# A nanobody against a Geomonas fibronectin type III domain-containing protein

The surface this nanobody covers is made of helices and loops, with nonpolar side chains set among polar ones. It belongs to a fibronectin type III domain-containing protein from Geomonas sp. Red32, and the sequence shown may be only one domain. All structures and outcomes here are model predictions, not experimental results.

Target sequence: MPKKNQQRPKRPLTTWLAGEQIPGLLAQTSAILGRVAAHDCYRPGQNPSAVDAILTSMAKGHATLNQAYLAVLGGDTSQTALRDETKAKLVMDVYHFGNWVEILGRDNPDAMLNTGYAPATWVARNMVPPLLRVTATGLRPSHGSHLRSMRIKFAGAKGVRSWELWWTASDPSVEGNWGFLKSGSTTKFEFDGLEPGRLYYFRIRGVNSRGPGPWSAVVSLRAI

Starting nanobody, 121 residues: QVQLVESGGGLVQAGGSLRLSCAASGYTSSIPAFGWFRQAPGKEREGVAAMNLDFDLALYADSVKGRFTISRDKGKNTVYLQMDSLKPEDTATYYCAALLRWDPKHYFQHWGQGTQVTVSS

In silico complex, binder last:
Amino acid sequence: MPKKNQQRPKRPLTTWLAGEQIPGLLAQTSAILGRVAAHDCYRPGQNPSAVDAILTSMAKGHATLNQAYLAVLGGDTSQTALRDETKAKLVMDVYHFGNWVEILGRDNPDAMLNTGYAPATWVARNMVPPLLRVTATGLRPSHGSHLRSMRIKFAGAKGVRSWELWWTASDPSVEGNWGFLKSGSTTKFEFDGLEPGRLYYFRIRGVNSRGPGPWSAVVSLRAI
Amino acid sequence: QVQLVESGGGLVQAGGSLRLSCAASGYTSSIPAFGWFRQAPGKEREGVAAMNLDFDLALYADSVKGRFTISRDKGKNTVYLQMDSLKPEDTATYYCAALLRWDPKHYFQHWGQGTQVTVSS
Repeated sequence: MPKKNQQRPKRPLTTWLAGEQIPGLLAQTSAILGRVAAHDCYRPGQNPSAVDAILTSMAKGHATLNQAYLAVLGGDTSQTALRDETKAKLVMDVYHFGNWVEILGRDNPDAMLNTGYAPATWVARNMVPPLLRVTATGLRPSHGSHLRSMRIKFAGAKGVRSWELWWTASDPSVEGNWGFLKSGSTTKFEFDGLEPGRLYYFRIRGVNSRGPGPWSAVVSLRAI
Repeated sequence: QVQLVESGGGLVQAGGSLRLSCAASGYTSSIPAFGWFRQAPGKEREGVAAMNLDFDLALYADSVKGRFTISRDKGKNTVYLQMDSLKPEDTATYYCAALLRWDPKHYFQHWGQGTQVTVSS
């Protein structure tokens, strides 16, 4: 039996991004650390030692991720593994500290205020929608109205209100090559900034609170 | 051709301020991200600040946090770097960079020619 929704904060995959998660994670982490340091309920010595350790790990993870992310953005690919590993650890730290905030907030409403977590509305477990079993079909990529732009139209599926578009310019049979591009509620995506002459591959899936559905067929189009 | 043009560099005394500008031309679609990088003589190029323009989210290297502010001119493809409380260690050539399209590797593809910032003690 699923437990009742306990007003748990949504963590850590917040609403900060469509296509890039790290700047949002860093901003959220910085907000949490800054607000917690000044918060009456979380001052040093007021937390269990394991919780203080999580906060320390969050601070270290923020600094390391910030530096590694900037380095990779500037072309230093040798730091990609550090960036990704630090991101994953930091995500878990933010999640675990959020659990403490939720626990403390059950008996102390002030503990939920001004913590750097977005107010969360937990979906009641008995209201979880079914797993998505349908795919987007009829994907039609075309060039956009400007050079370096494209659009993708597709046929949606009944009961699906949110779609993710993923892409790669590398071998599409390698799952690790795919990256998130956009999400939206319509059956058309538009985007630009593509490299002329480069072949791009695309796939779409529906998403709900239960998670993502199956991928569409892959389509491709060369940018002009 | 997309071009990024930096301006606003110069010589300033320690503790002073400068404001760098970066204007994009040759491209009419929205730009999802800008960044500022710097390179001092004999050192590797390092990231200073980056801004995700879709969400107005900024990030800074720890060495400049609290002293530098990245911002943008809404409605234009122009970004700024306000540099306050400058130190001799900030002396470098400063480069503007842009991400013009999403790519799974997410690295900056276009770079300006750079503008010199020199901070005297």

Numbering runs sequentially along each chain, without an antibody scheme. Each design mutates the best nanobody so far, called the parent sequence, and is compared with it. The starting nanobody has no reliably modelled pose.

## CDR1, CDR3 and the target's Glu20 loop

The variant with phenylalanine 34 to tyrosine and histidine 106 to arginine, modelled with the target, is seemingly a stronger binder. In CDR3, Arg106 lies against target Glu20 and forms a salt bridge, while Tyr34 in CDR1 makes no lasting contact. The charge pairing may help, but neither mutation is tested alone. Both enter the parent sequence.

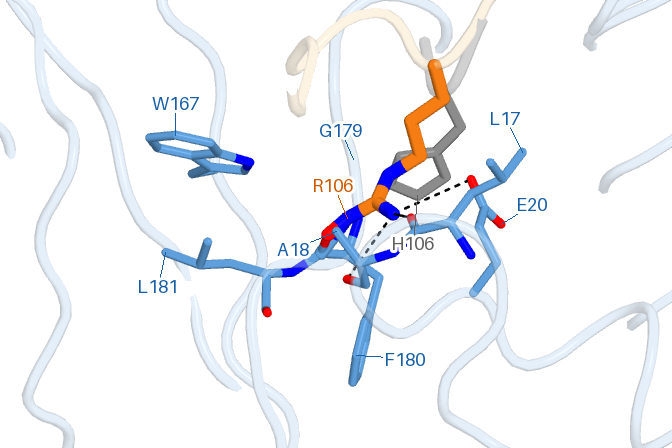
Histidine 106 to arginine near target Glu20 and Phe180, with the old side chain gray, the new one orange and target residues blue. Each close-up shows one of several predicted models, with close polar atoms joined by dashes; the text follows the consensus of the predictions, so the two can differ.

## The CDR2 and CDR3 side chains

Combining asparagine 52 to leucine, leucine 57 to valine and leucine 59 to serine gives a much looser predicted binder, with no dependable pose. In the parent's CDR2, Asn52 and Leu57 rest on target Trp16, and Leu59 on target Leu26, Tyr69 and Leu70. A small, polar serine would cover that nonpolar patch poorly, although any of the three mutations could contribute.

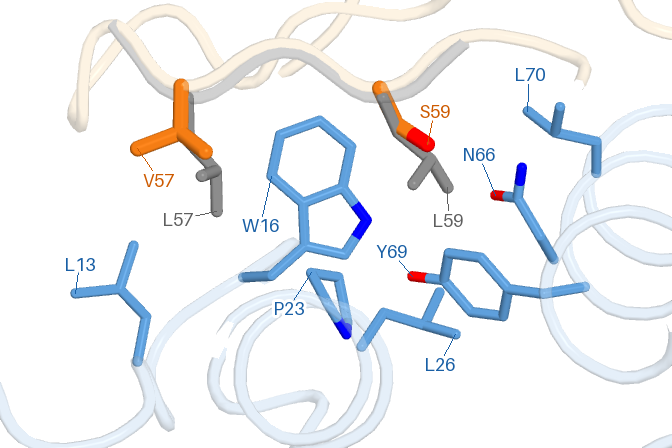
Leucine 59 to serine and leucine 57 to valine, overlaid on the parent's pose near target Trp16, Leu26, Tyr69 and Leu70.

With tyrosine 107 to asparagine, the model suggests weaker binding than the parent's. The CDR3 ring lies against target Leu73, and without it the pose becomes uncertain. In this setting, a short amide apparently cannot replace the aromatic surface.

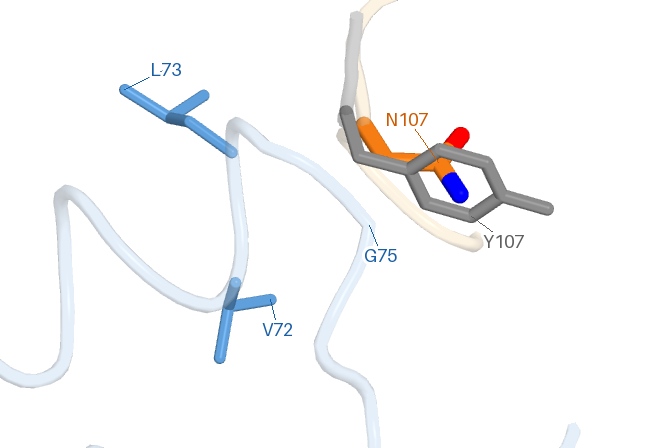
Tyrosine 107 to asparagine beside target Val72, Leu73 and Gly75.

The leucine 99 to serine variant is, in the model, a far weaker binder. Leu99 only grazes target Leu17, too little to explain why no clear pose remains. It may support the shape of CDR3.

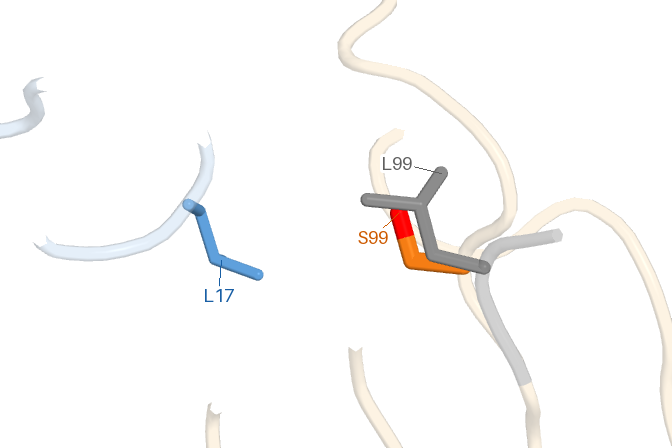
Leucine 99 to serine, overlaid on the parent's pose near target Leu17.

For arginine 106 to lysine, the prediction is tighter binding. The pose shifts, the salt bridge to target Glu20 disappears, and Lys106 finds no regular partner. These contacts do not explain the gain, but they suggest that the bridge is dispensable. Lys106 joins the parent sequence.

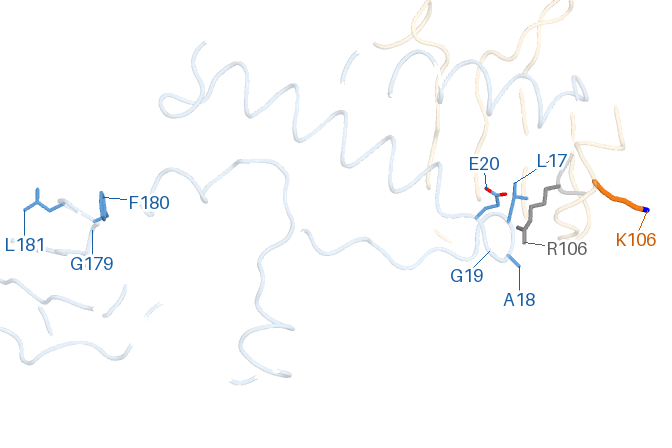
Arginine 106 to lysine near target Leu17, Glu20 and Phe180.

Asparagine 52 to tyrosine with tyrosine 107 to phenylalanine appears, by computation, to bind much less strongly. The parent's Asn52 now has no stable contact, while Tyr107 lies against target Leu73, Gly75 and Thr77. The variant cannot be placed reliably, perhaps because of added bulk at 52 or the missing hydroxyl at 107.

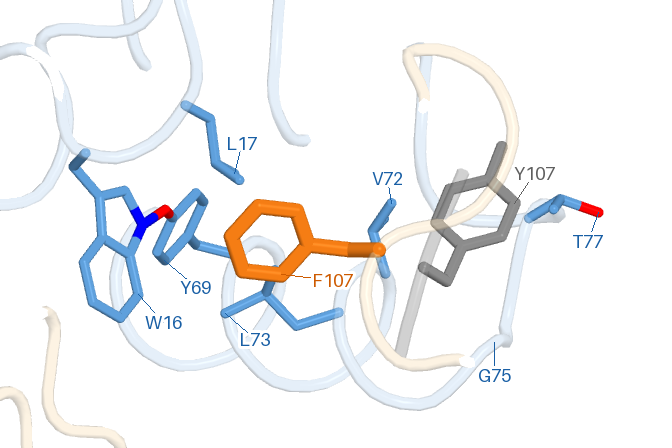
Tyrosine 107 to phenylalanine, overlaid on the parent's pose near target Leu73, Gly75 and Thr77.

## CDR2 and the target's Trp16 and Pro23

The design carrying alanine 50 to isoleucine, asparagine 52 to glutamine and phenylalanine 55 to tyrosine is modelled as a far weaker binder. In the parent, Ala50 brushes target Leu70 and Leu73, and Phe55 brushes target Trp16. All three replacements are larger, so crowding might explain the loss of a clear pose.

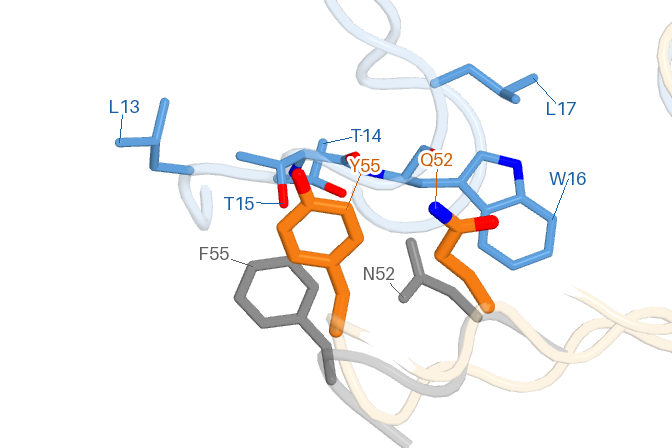
Phenylalanine 55 to tyrosine and asparagine 52 to glutamine, overlaid on the parent's pose near target Thr15, Trp16 and Leu17.

Leucine 57 to valine alone is predicted to be on par with the parent. Leu57 touches target Pro23, but the shorter valine does not. The pose shifts, and the binder's Trp102 also leaves target Glu20. Neither contact seems essential here, and the parent is unchanged.

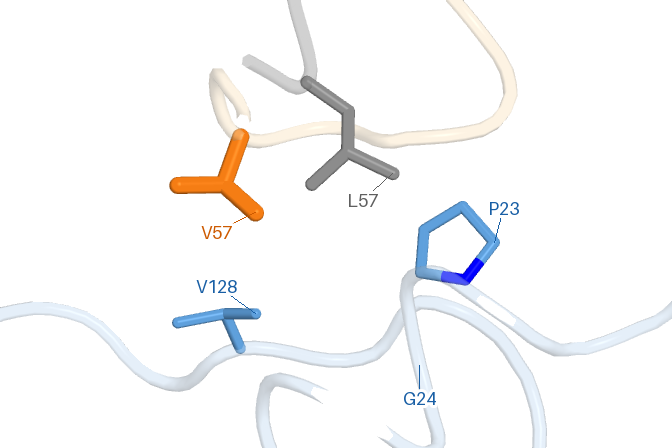
Leucine 57 to valine near target Pro23, Gly24 and Val128.

The phenylalanine 55 to serine variant is expected to bind about as strongly as the parent. Serine gives up the faint contact with target Trp16 as the pose shifts. The ring evidently contributes little in this arrangement, though the parent keeps it.

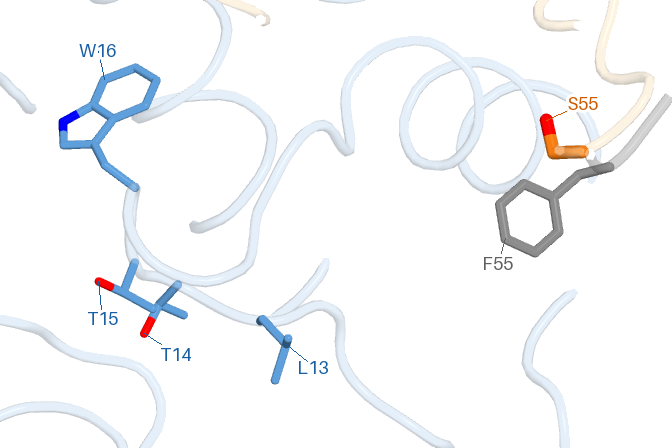
Phenylalanine 55 to serine near target Leu13, Thr15 and Trp16.

Modelled with leucine 57 to proline and leucine 59 to isoleucine, the nanobody is seemingly a much weaker binder and lacks a trustworthy pose. The original leucines cover target Pro23, Leu26, Tyr69 and Leu70. Proline restricts the backbone and isoleucine branches close to it, so either could distort CDR2 despite being nonpolar.

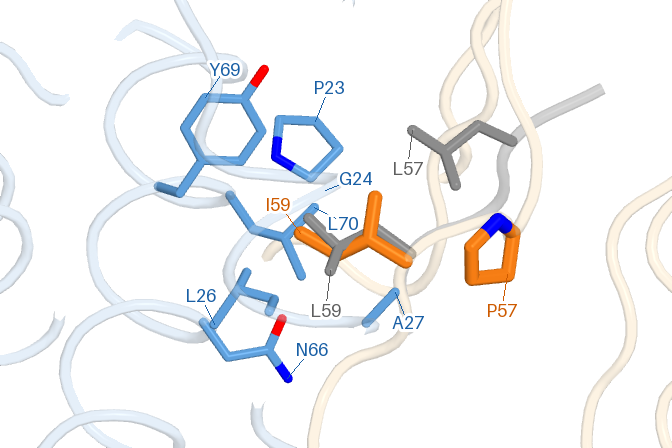
Leucine 59 to isoleucine and leucine 57 to proline, overlaid on the parent's pose near target Pro23, Leu26, Tyr69 and Leu70.

## The target's helices and neighbouring loops

For asparagine 52 to phenylalanine, leucine 57 to isoleucine and tyrosine 107 to asparagine together, the prediction is far tighter binding. The nanobody adopts a different pose. Where Asn52 had no steady partner, Phe52 meets target Pro23, Tyr69 and Leu73, plausibly burying nonpolar surface on two helices. Ile57 keeps target Pro23 and adds Leu26 and Ala27.

Of the three target residues that Tyr107 touched, Asn107 retains only Leu73. This mutation was unfavorable alone, so its cost may depend on the pose or be outweighed by its companions. All three pass into the parent sequence.

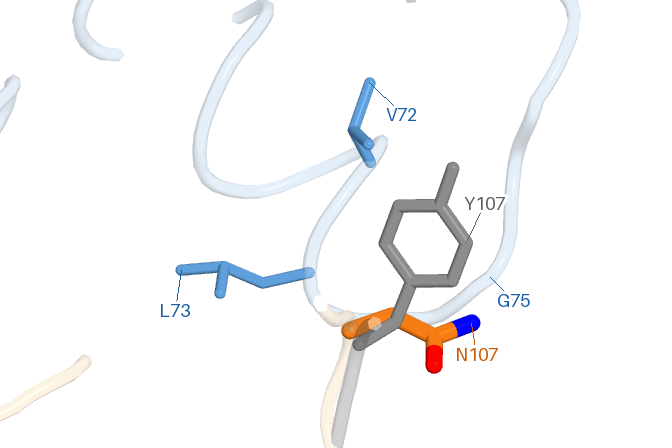
Tyrosine 107 to asparagine near target Val72, Leu73 and Gly75, with the earlier binder overlaid on the new pose.

Phenylalanine 52 to asparagine with tryptophan 102 to serine is expected to bind much less strongly. Asn52 keeps only target Pro23, losing Tyr69 and Leu73. Ser102 loses the tryptophan's hydrogen bond to target Gln21 and its packing on Gln21 and Pro23. The pose shifts, and the binder's Pro104 also leaves Gln21. Removing both rings probably strips away much of the buried surface, though their shares cannot be separated.

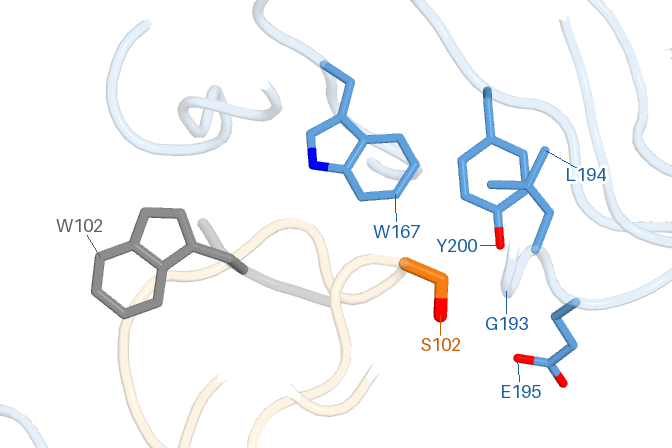
Tryptophan 102 to serine with target Trp167, Leu194, Glu195 and Tyr200, the earlier binder overlaid on the new pose.

The variant with phenylalanine 52 to tyrosine and arginine 101 to leucine is modelled as a far weaker binder, with an uncertain pose. Arg101 in CDR3 scarcely reaches target Pro212, whereas Phe52 sits against target Pro23, Tyr69 and Leu73. An added hydroxyl may fit that site poorly, although the mutation is not isolated.

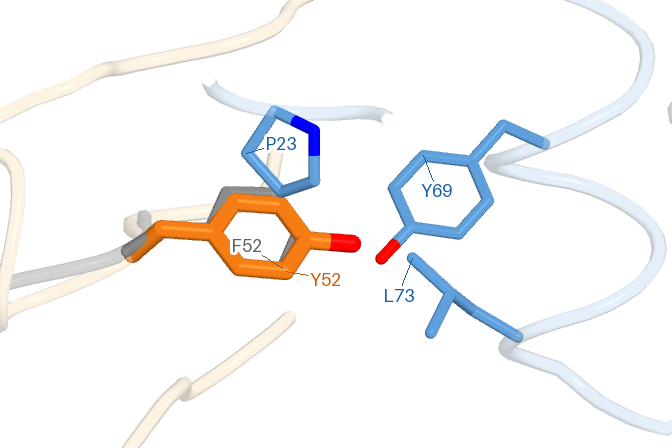
Phenylalanine 52 to tyrosine, overlaid on the parent's pose near target Pro23, Tyr69 and Leu73.

Aspartate 54 to glutamate, isoleucine 57 to histidine and leucine 59 to tryptophan together yield much looser predicted binding and no reliable pose. In the parent, Asp54 touches target Ser209, while Ile57 and Leu59 share target Leu26 and cover its nonpolar neighbours. A polar imidazole and a bulky indole may be poor substitutes for these compact aliphatic side chains.

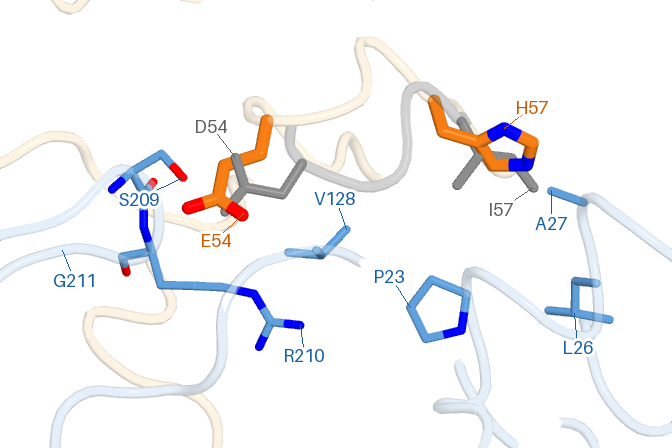
Aspartate 54 to glutamate and isoleucine 57 to histidine, overlaid on the parent's pose near target Pro23, Leu26, Ala27 and Ser209.

Arginine 101 to leucine with proline 104 to glutamate is computed to bind about as strongly as the parent. Leu101 still only skims target Pro212. Glu104 keeps the contact with target Gln21, packs against Ile22, hydrogen-bonds to its backbone and forms a salt bridge with target Lys87. However, the pose shifts and the binder's Ile57 loses target Leu26, possibly cancelling any gain. Neither mutation is kept, but tolerance of Leu101 points to Tyr52 as the likelier problem in their earlier pairing.

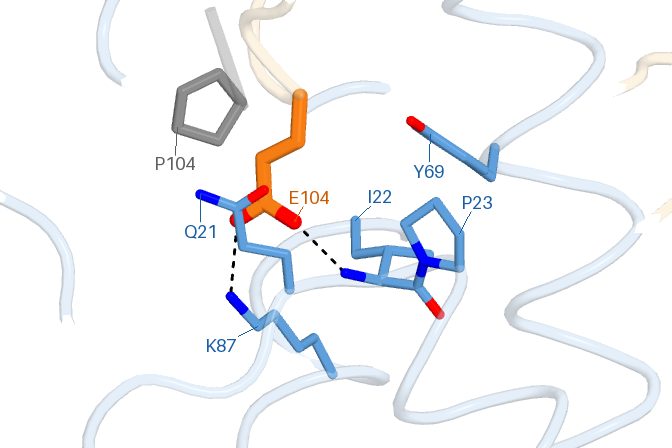
Proline 104 to glutamate near target Gln21, Ile22 and Lys87.

With phenylalanine 52 to tryptophan and phenylalanine 55 to tyrosine, the modelled nanobody is seemingly a much weaker binder. Trp52 holds target Pro23 and Tyr69 but misses Leu73. Phe55, which in the parent now covers target Gln21, Pro23 and Gly24, gives way to a tyrosine against target Pro129 and Ser209. In the shifted pose, the binder's Ile57 loses target Leu26 and Trp102 its hydrogen bond to target Gln21. The larger side chains may push the nanobody out of register.

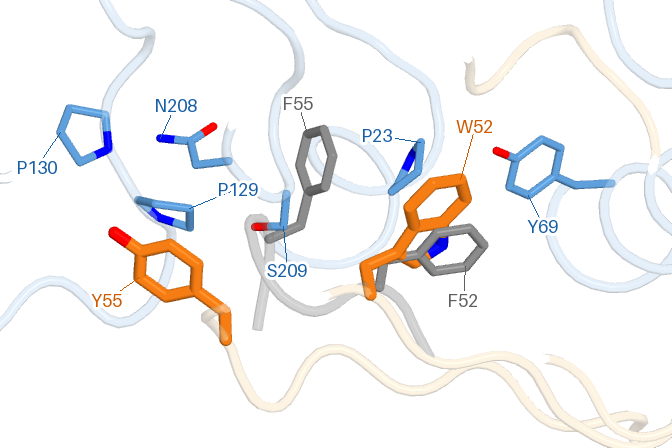
Phenylalanine 55 to tyrosine and phenylalanine 52 to tryptophan near target Pro23, Tyr69, Pro129 and Ser209, with the earlier binder overlaid on the new pose.

## The whole interface

The best design carries Tyr34, Phe52, Ile57, Lys106 and Asn107. It is predicted to bind far more strongly than the starting nanobody, through a confidently modelled interface.

Final nanobody: QVQLVESGGGLVQAGGSLRLSCAASGYTSSIPAYGWFRQAPGKEREGVAAMFLDFDIALYADSVKGRFTISRDKGKNTVYLQMDSLKPEDTATYYCAALLRWDPKKNFQHWGQGTQVTVSS

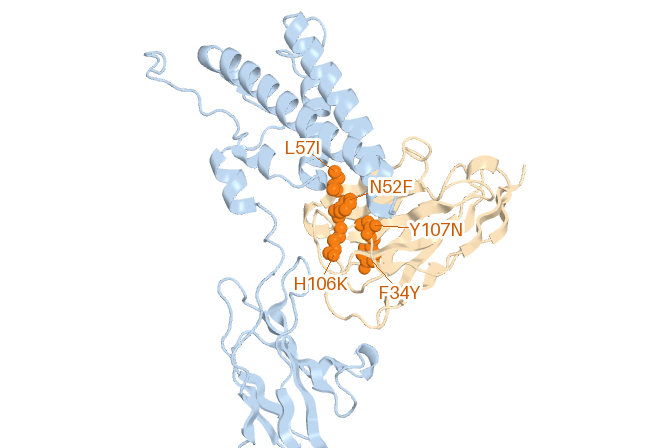
The final complex, with the target pale blue, the binder pale orange and side chains that differ from the start as orange spheres.

The predictions favor close nonpolar cover of the target's two helices. In CDR2, this means phenylalanine at 52 against target Pro23, Tyr69 and Leu73, phenylalanine at 55 over target Pro23 and Gly24, and aliphatic Ile57 and Leu59 around target Leu26. In CDR3, Trp102 supplies both a ring and a hydrogen bond to target Gln21.

Other binder residues complete the site. Phe37, Asn107, Phe108 and Trp111 gather around target Leu73 and Gly74, with Phe108 bonding backbone to backbone with Leu73. Arg45 hydrogen-bonds to the backbone of target Gly74, and the backbone of Tyr60 to target Asn66.

The predictions discourage serine at 99 and, on the evidence of combined mutations, polar or larger replacements for Phe52, Ile57 and Leu59, or removal of the Trp102 ring. They give little reason to pursue salt bridges at the expense of nonpolar fit.